# A minibinder against a TIGR03618 family F420-dependent PPOX class oxidoreductase

The binder covers a mixed surface on this oxidoreductase: a patch of methionines and aromatic rings, a mostly basic cluster of charged side chains, and a largely nonpolar stretch where a helix runs into a loop.

Target sequence: MLDEIVLKLARGPNFASLATMMPNGEMQVHMMWVDADDDHVLINTEIHRPKYQNLMRDGRATVMIPERGNPWHFVEIRGEVAGTVTGPEARSHIDALAHKYLGMDSYPNPITTERVIVKIAPRRVVMFPPS

Starting binder, 77 residues: GVAELTELTMLLFPDYDDLKDAIDRGARTGDPAARPFFERARREGLSNPFTFAAALERDPAGLAHILRYARRRFSKR

The predicted pose of the binder on its target:
């Protein structure tokens, strides 16, 4: 079970920063939409994209989720890839995220390859204010 | 301002790569009035929402395009 603050911030309409390891050993950080199930932080991307390829090569991932409008309330999740989901579930998930962030029934942008959910299991959670 | 446009960009595009794809589409097959903005954004690699929003603020045609795009998306609620 994820900490309650992780669930709250990841399931809210907040923007996460995701750090992944590039092939050359540098870290890449992108801001993105985020979600969670009961056990994992979830991101939704496409299978051809560098962040997905980074995570499949080196599953270490750090996610920071500040509350929108209140950057002093945040969580940092140091974790690793625990699984991926493609197909209809991944399509339904990006549609659910479009509802959360845009208020739309379905994701409106073209999909080039295939959507994928990456499940990130936490190894360490840091939060502010401290709990 | 740039802060509001950055937030709008993050609402419209799930991540930097979705923004990059949108820039590529705009440069290739988009609104003719806004195409020069998207060509610049593609050329300069402005797939970071902050840099995209800063460039957008200074380009009336690009801004008008993004606002029409946003209006169509939010009006379907």
């Amino acid at each position: 079970m994820l900490d309650e603050i992780v669930l709250k911030l990841a399931r809210g309409p907040n923007f996460a920063s995701l750090a992944t390891m590039m092939p050359n050993g540098e870290m890449q950080v992108h801001m993105m939409w985020v979600d969670a199930d009961d056990d994992h932080v979830l991101i939704n991307t496409e299978i051809h994209r560098p962040k997905y390829q980074n995570l499949m090569r080196d599953g270490r991932a750090t996610v920071m989720i500040p509350e929108r409008g209140n950057p002093w309330h945040f969580v940092e999740i140091r974790g690793e890839v625990a699984g991926t989901v493609t197909g209809p579930e991944a399509r339904s998930h990006i549609d659910a995220l479009a509802h959360k962030y845009l208020g739309m029934d379905s994701y409106p942008n073209p999909i080039t390859t295939e959507r994928v959910i990456v499940k990130i299991a936490p190894r360490r959670v840091v939060m502010f204010p401290p709990s | 301002g740039v802060a509001e446009l950055t937030e709008l960009t993050m609402l419209l595009f799930p991540d930097y790569d979705d923004l990059k794809d949108a820039i590529d589409r705009g440069a290739r097959t988009g609104d003719p009035a806004a195409r020069p903005f998207f060509e610049r954004a593609r050329r300069e690699g402005l797939s970071n929402p902050f840099t995209f929003a800063a460039a957008l603020e200074r380009d009336p045609a690009g801004l008008a395009h993004i606002l029409r795009y946003a209006r169509r998306r939010f009006s379907k609620r």

All structures and outcomes here are model predictions, and none comes from an experiment. Each candidate is made from, and compared with, the best design so far, called the parent.

## The nonpolar patches

Q: How does the binder fare with Arg73 to Ile, in helix 5?

A: It ranks higher and becomes the parent. Ile73 keeps arginine's contacts with target Met104 and Pro108 and adds Leu102, so a branched hydrocarbon seems to suit this patch. Binder Arg77 also gains packing and a backbone hydrogen bond at target Leu102, while binder Met10 loses touch with target Met32.

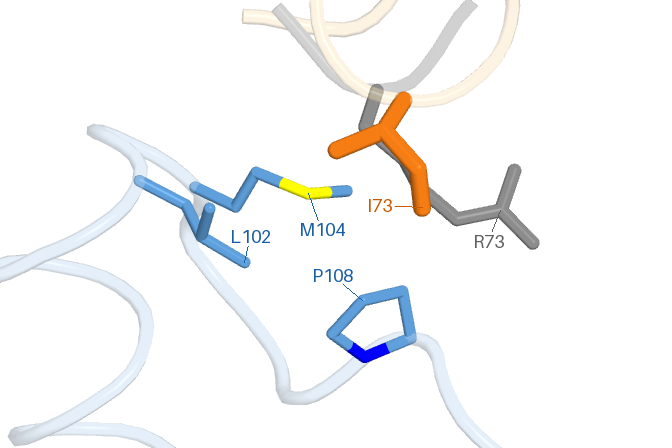
Arg73 to Ile, with the old side chain gray, the new one orange, and target Leu102, Met104 and Pro108 blue. Dashes in these pictures mark polar contacts in a single prediction; the text counts only contacts that most of the models share.

Q: What follows from Met10 to Val in helix 1, with Arg25 to Trp in helix 2?

A: The candidate ranks far lower, and its placement on the target is uncertain. In the parent, Met10 rests against target Phe15 and Met31, and Arg25 against target Pro110. Valine may be too short or tryptophan too bulky, but the pair does not separate these possibilities.

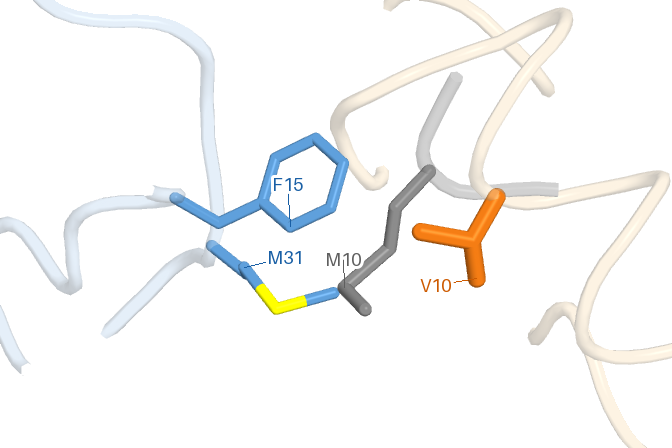
Met10 to Val, beside target Phe15 and Met31.

Q: What about Asp21 to Thr in helix 2, plus Arg77 to Phe at the C-terminus?

A: Predicted affinity is lower. Thr21 gives up the salt bridge to target Arg49. Phe77 adds packing against target Met104 but cannot keep arginine's hydrogen bond to the Leu102 backbone. Binder Asp18 also loses its bridge to target Arg115, so the polar losses may outweigh the added packing.

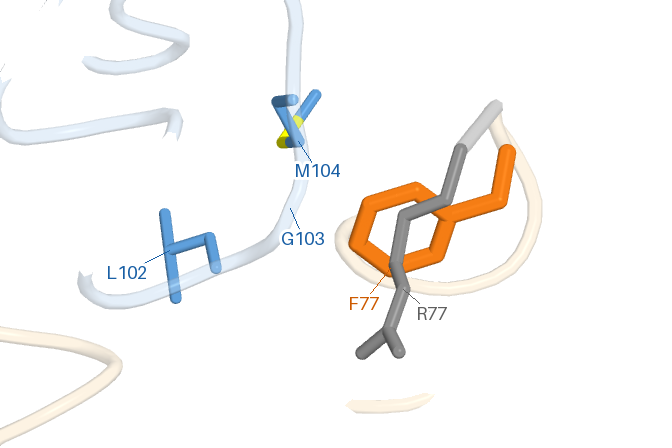
Arg77 to Phe, with target Leu102, Gly103 and Met104.

## In and around the basic cluster

Q: How do Tyr16 to Glu and Asp18 to Glu, both in helix 2, compare with the parent?

A: Together they are predicted to strengthen binding, and both carry forward. Glu16 still lies against target His30, while Glu18 keeps the salt bridges to target Arg49 and Arg115 and the hydrogen bond to Tyr107. Binder Asp15 loses its bridge to Arg49, and binder Asp21 is no longer near the like charge of target Glu46. These contacts do not clearly explain the gain.

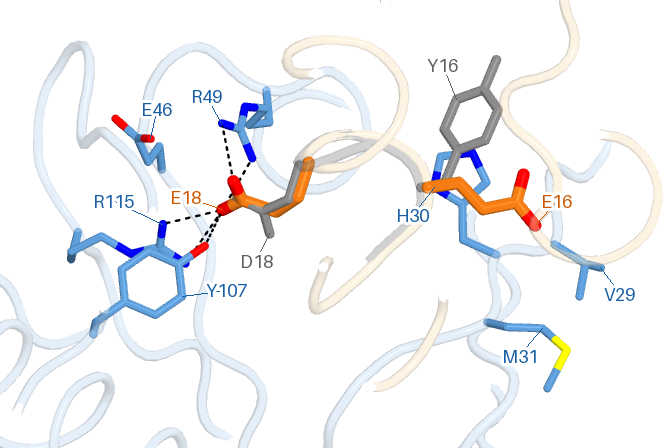
Asp18 to Glu and Tyr16 to Glu, among target His30, Glu46, Arg49, Tyr107 and Arg115.

Q: What happens with Asp15 to Ala, in the loop before helix 2, and Glu18 to Lys?

A: The pair is predicted to be strongly deleterious. Ala15 loses the salt bridge to target Lys51 and only grazes the surface. Lys18 pairs with target Glu46 but brings positive charge close to Arg49 and Arg115. Repulsion there is a plausible cause, though either change could contribute.

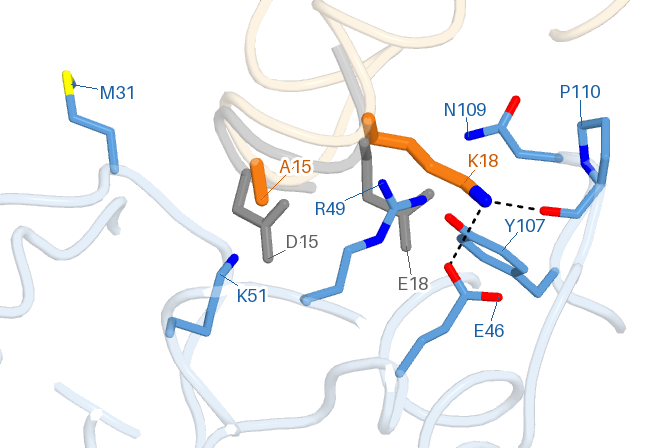
Glu18 to Lys and Asp15 to Ala, near target Glu46, Arg49, Lys51 and Tyr107.

Q: Where does a candidate rank with Met10 to Ser and, in helix 2, Asp17 to Pro?

A: Far lower, with no reliable model of the complex. Serine lacks methionine's nonpolar reach toward target Phe15 and Met31, and proline cannot form the salt bridge that Asp17 makes with target Lys51. Either loss might be responsible.

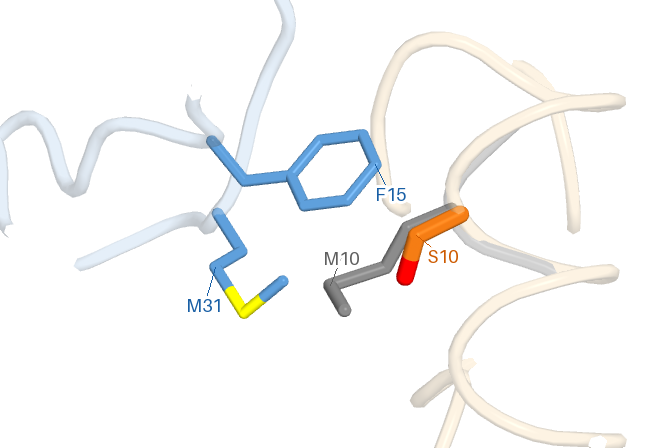
Met10 to Ser, next to target Phe15 and Met31.

Q: What is the effect of Phe13 to Tyr, in the loop after helix 1, with Glu18 to Asp?

A: It is predicted to be neutral, so the parent stays. Tyr13 settles against target Asn109, which phenylalanine only brushes, and Asp18 has the same partners as glutamate. Binder Asp15 regains its bridge to target Arg49, yet the added contacts bring no evident benefit.

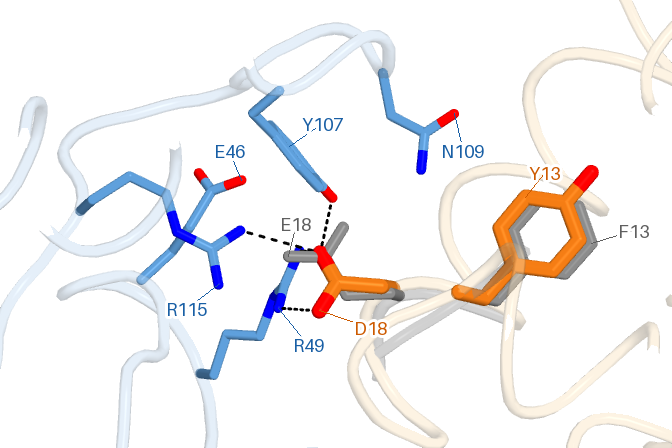
Glu18 to Asp and Phe13 to Tyr, with target Arg49, Tyr107, Asn109 and Arg115.

Q: And Asp15 to Ser with Glu16 to Pro, where the loop enters helix 2?

A: This candidate ranks higher and is the new parent. Ser15 stays against target Met32 and replaces the salt bridge to Lys51 with a hydrogen bond, while Pro16 keeps the contact with target His30. Binder Glu18 loses its links to target Arg49 and Tyr107, so contacts alone do not explain the gain. Serine followed by proline often starts a helix well, and may steady this one.

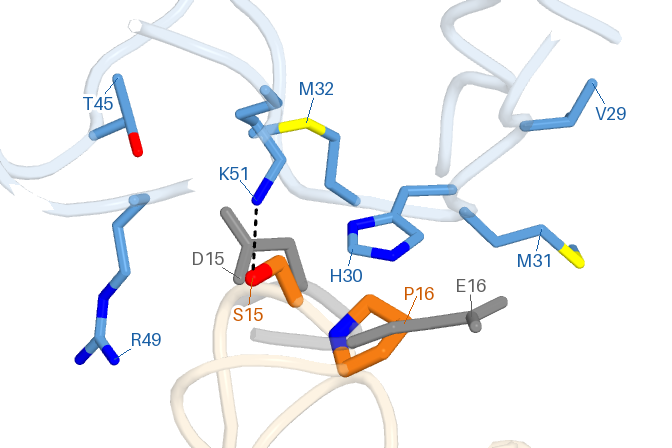
Asp15 to Ser and Glu16 to Pro, alongside target His30, Met32 and Lys51.

Q: What does Glu18 to Asp do on its own?

A: Predicted affinity is about the same, and Glu18 stays. Asp18 keeps the bridge to target Arg115 and restores the links to Arg49 and Tyr107, while binder Ser15 loses its hydrogen bond to target Lys51. Either length of acid appears to serve.

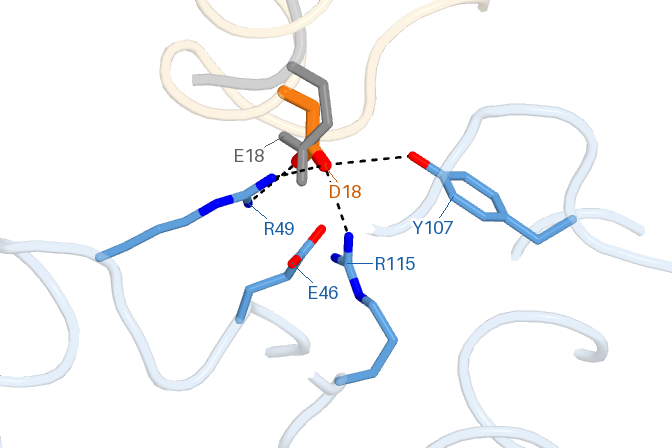
Glu18 to Asp, facing target Glu46, Arg49, Tyr107 and Arg115.

Q: Does Ala54 to Glu, in helix 4, alter the ranking?

A: Hardly at all, and the change is not kept. Neither side chain makes a lasting contact with the target, which probably explains the indifference.

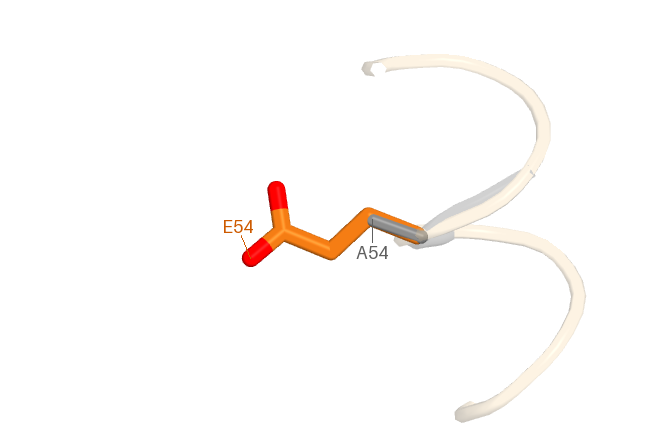
Ala54 to Glu, with no target residue close enough to draw.

Q: How does Glu18 to Gly fare?

A: It is predicted to weaken binding greatly, and the binder has no dependable placement. Glycine removes the carboxylate that pairs with target Arg115 and also tends to loosen helices. Since aspartate is tolerated, the lost charge is a likely part of the cost.

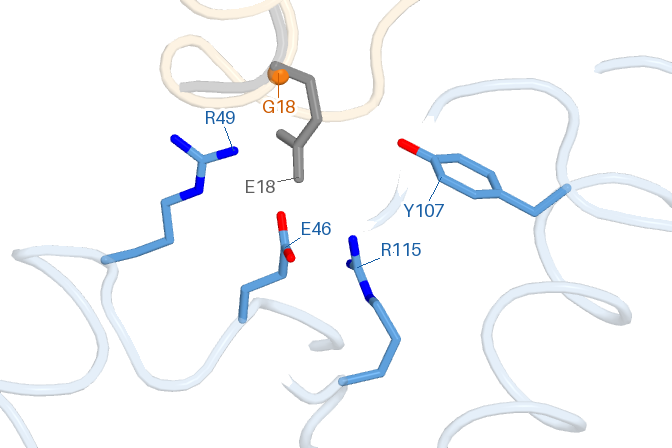
Glu18 to Gly, near target Glu46, Arg49, Tyr107 and Arg115.

## The loop at target Trp33 and the flanking helices

Q: What comes of Pro14 to Trp, in the binder's loop?

A: It ranks far lower, without a trustworthy bound structure. Pro14 nestles against target Trp33 and Tyr107, and its backbone forms a hydrogen bond with the backbone of Trp33. A large indole ring probably cannot fit without disturbing that arrangement.

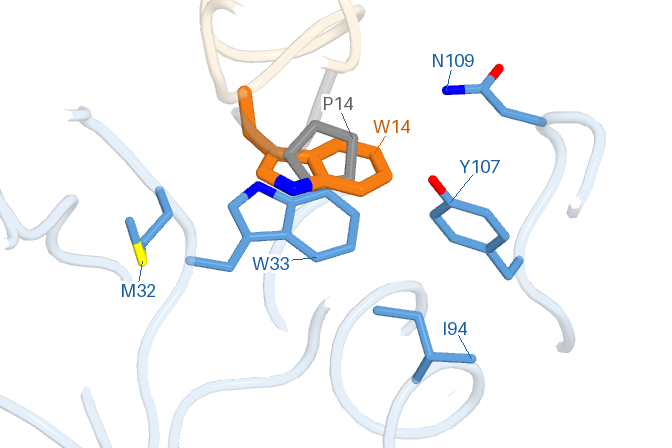
Pro14 to Trp, among target Met32, Trp33, Ile94, Tyr107 and Asn109.

Q: How does Phe74 to Leu, in helix 5, compare?

A: The candidate ranks about level with the parent, which is retained. Leu74 makes only glancing contact with target Leu102, where phenylalanine packs. Binder Ile73 also loses Leu102, while binder Arg77 gains target Met104. The aromatic ring seems dispensable.

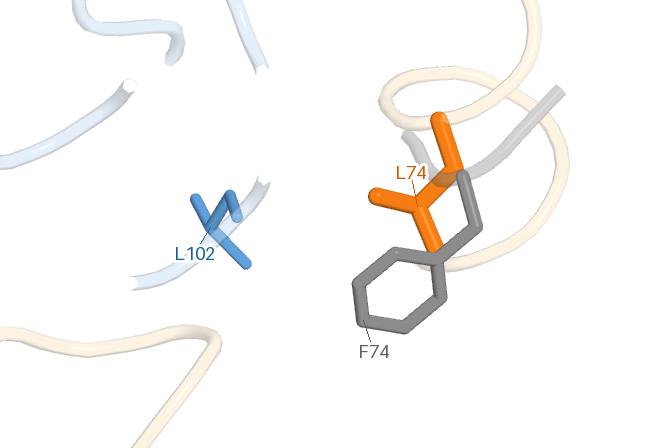
Phe74 to Leu, beside target Leu102.

Q: What is predicted for Glu7 to Gln, in helix 1?

A: Predicted affinity is much lower. Glu7 forms a salt bridge with target Arg68, whereas Gln7 only skims Arg68 and Phe15. The two side chains are nearly the same size, which points to the negative charge as the feature that matters.

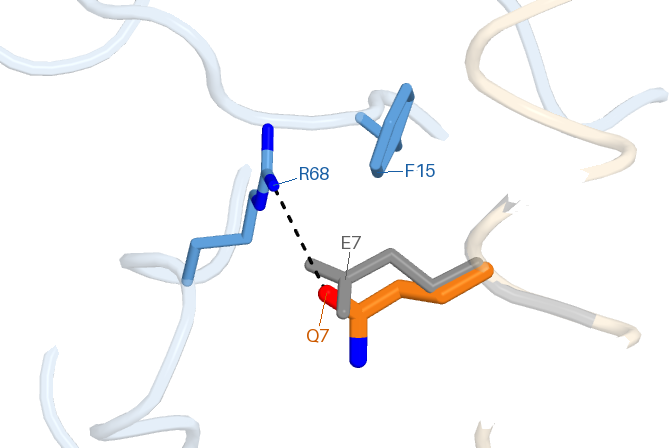
Glu7 to Gln, with target Phe15 and Arg68.

Q: What about Phe13 to Leu in the loop, with Tyr69 to Gln in helix 5?

A: The combination ranks far lower, and the complex cannot be modelled with confidence. In the parent, Tyr69 forms a hydrogen bond with target Asn109, and Phe13 lightly touches target Trp33 and Asn109. The rings may also support the binder's own fold, but neither change is tested alone.

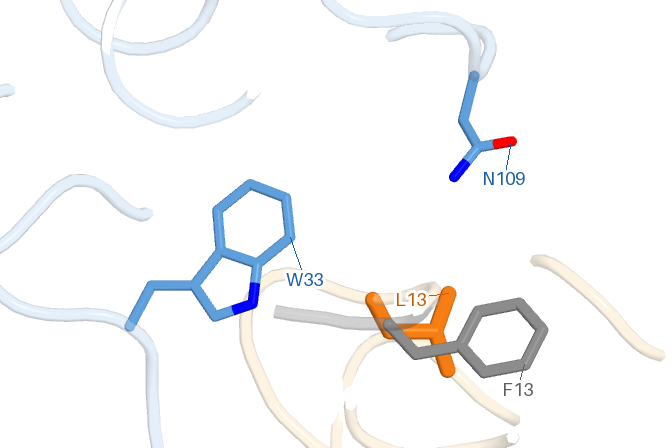
Phe13 to Leu, next to target Trp33 and Asn109.

Q: How do Pro14 to Asp and Ile73 to Val fare together?

A: They are predicted to weaken binding. Asp14 keeps proline's contacts and adds a hydrogen bond to target Tyr107 and a salt bridge to Arg115, while binder Glu18 switches from Arg115 to target Arg49. Val73 touches the same residues as isoleucine. The contacts give no clear reason for the drop, though lost loop rigidity or thinner packing could contribute.

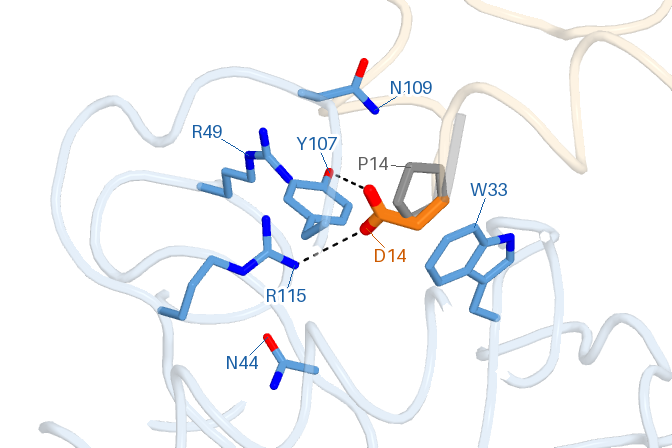
Pro14 to Asp, among target Trp33, Arg49, Tyr107 and Arg115.

## The whole interface

The best design carries Asp15 to Ser, Tyr16 to Pro (by way of Glu), Asp18 to Glu and Arg73 to Ile. It ranks far higher than the start, and its interface is predicted with confidence.

Final sequence: GVAELTELTMLLFPSPDELKDAIDRGARTGDPAARPFFERARREGLSNPFTFAAALERDPAGLAHILRYARRIFSKR

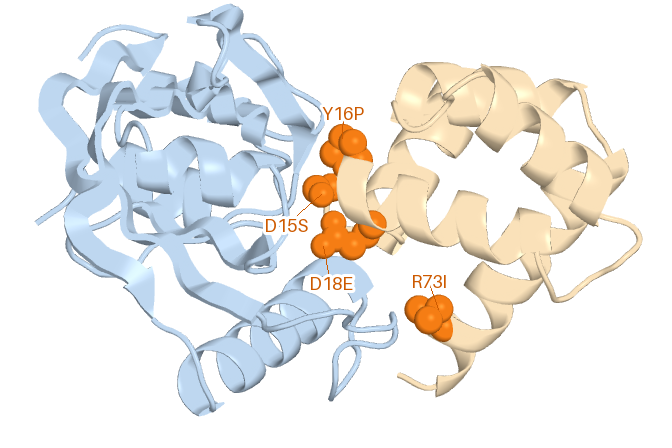
The final complex, with the target pale blue, the binder pale orange, and side chains that differ from the start as orange spheres.

The predictions favor acids facing the target's arginines: binder Glu7 for Arg68, and Glu or Asp at binder position 18 for Arg115. They also favor compact Pro14 against target Trp33 and Tyr107, and nonpolar Ile73 against target Leu102, Met104 and Pro108.

Paired changes give less certain support to the binder's Ser15 and Pro16 at the start of helix 2, its long nonpolar Met10, acidic Asp17 and Asp21, an aromatic ring at position 13, and the hydrogen bond donors Tyr69 and Arg77. Binder positions 54 and 74 tolerate the changes tried.

The predictions argue against neutralizing binder position 7, placing glycine or, probably, a positive charge at 18, and crowding position 14. Extra contacts alone do not ensure a higher rank.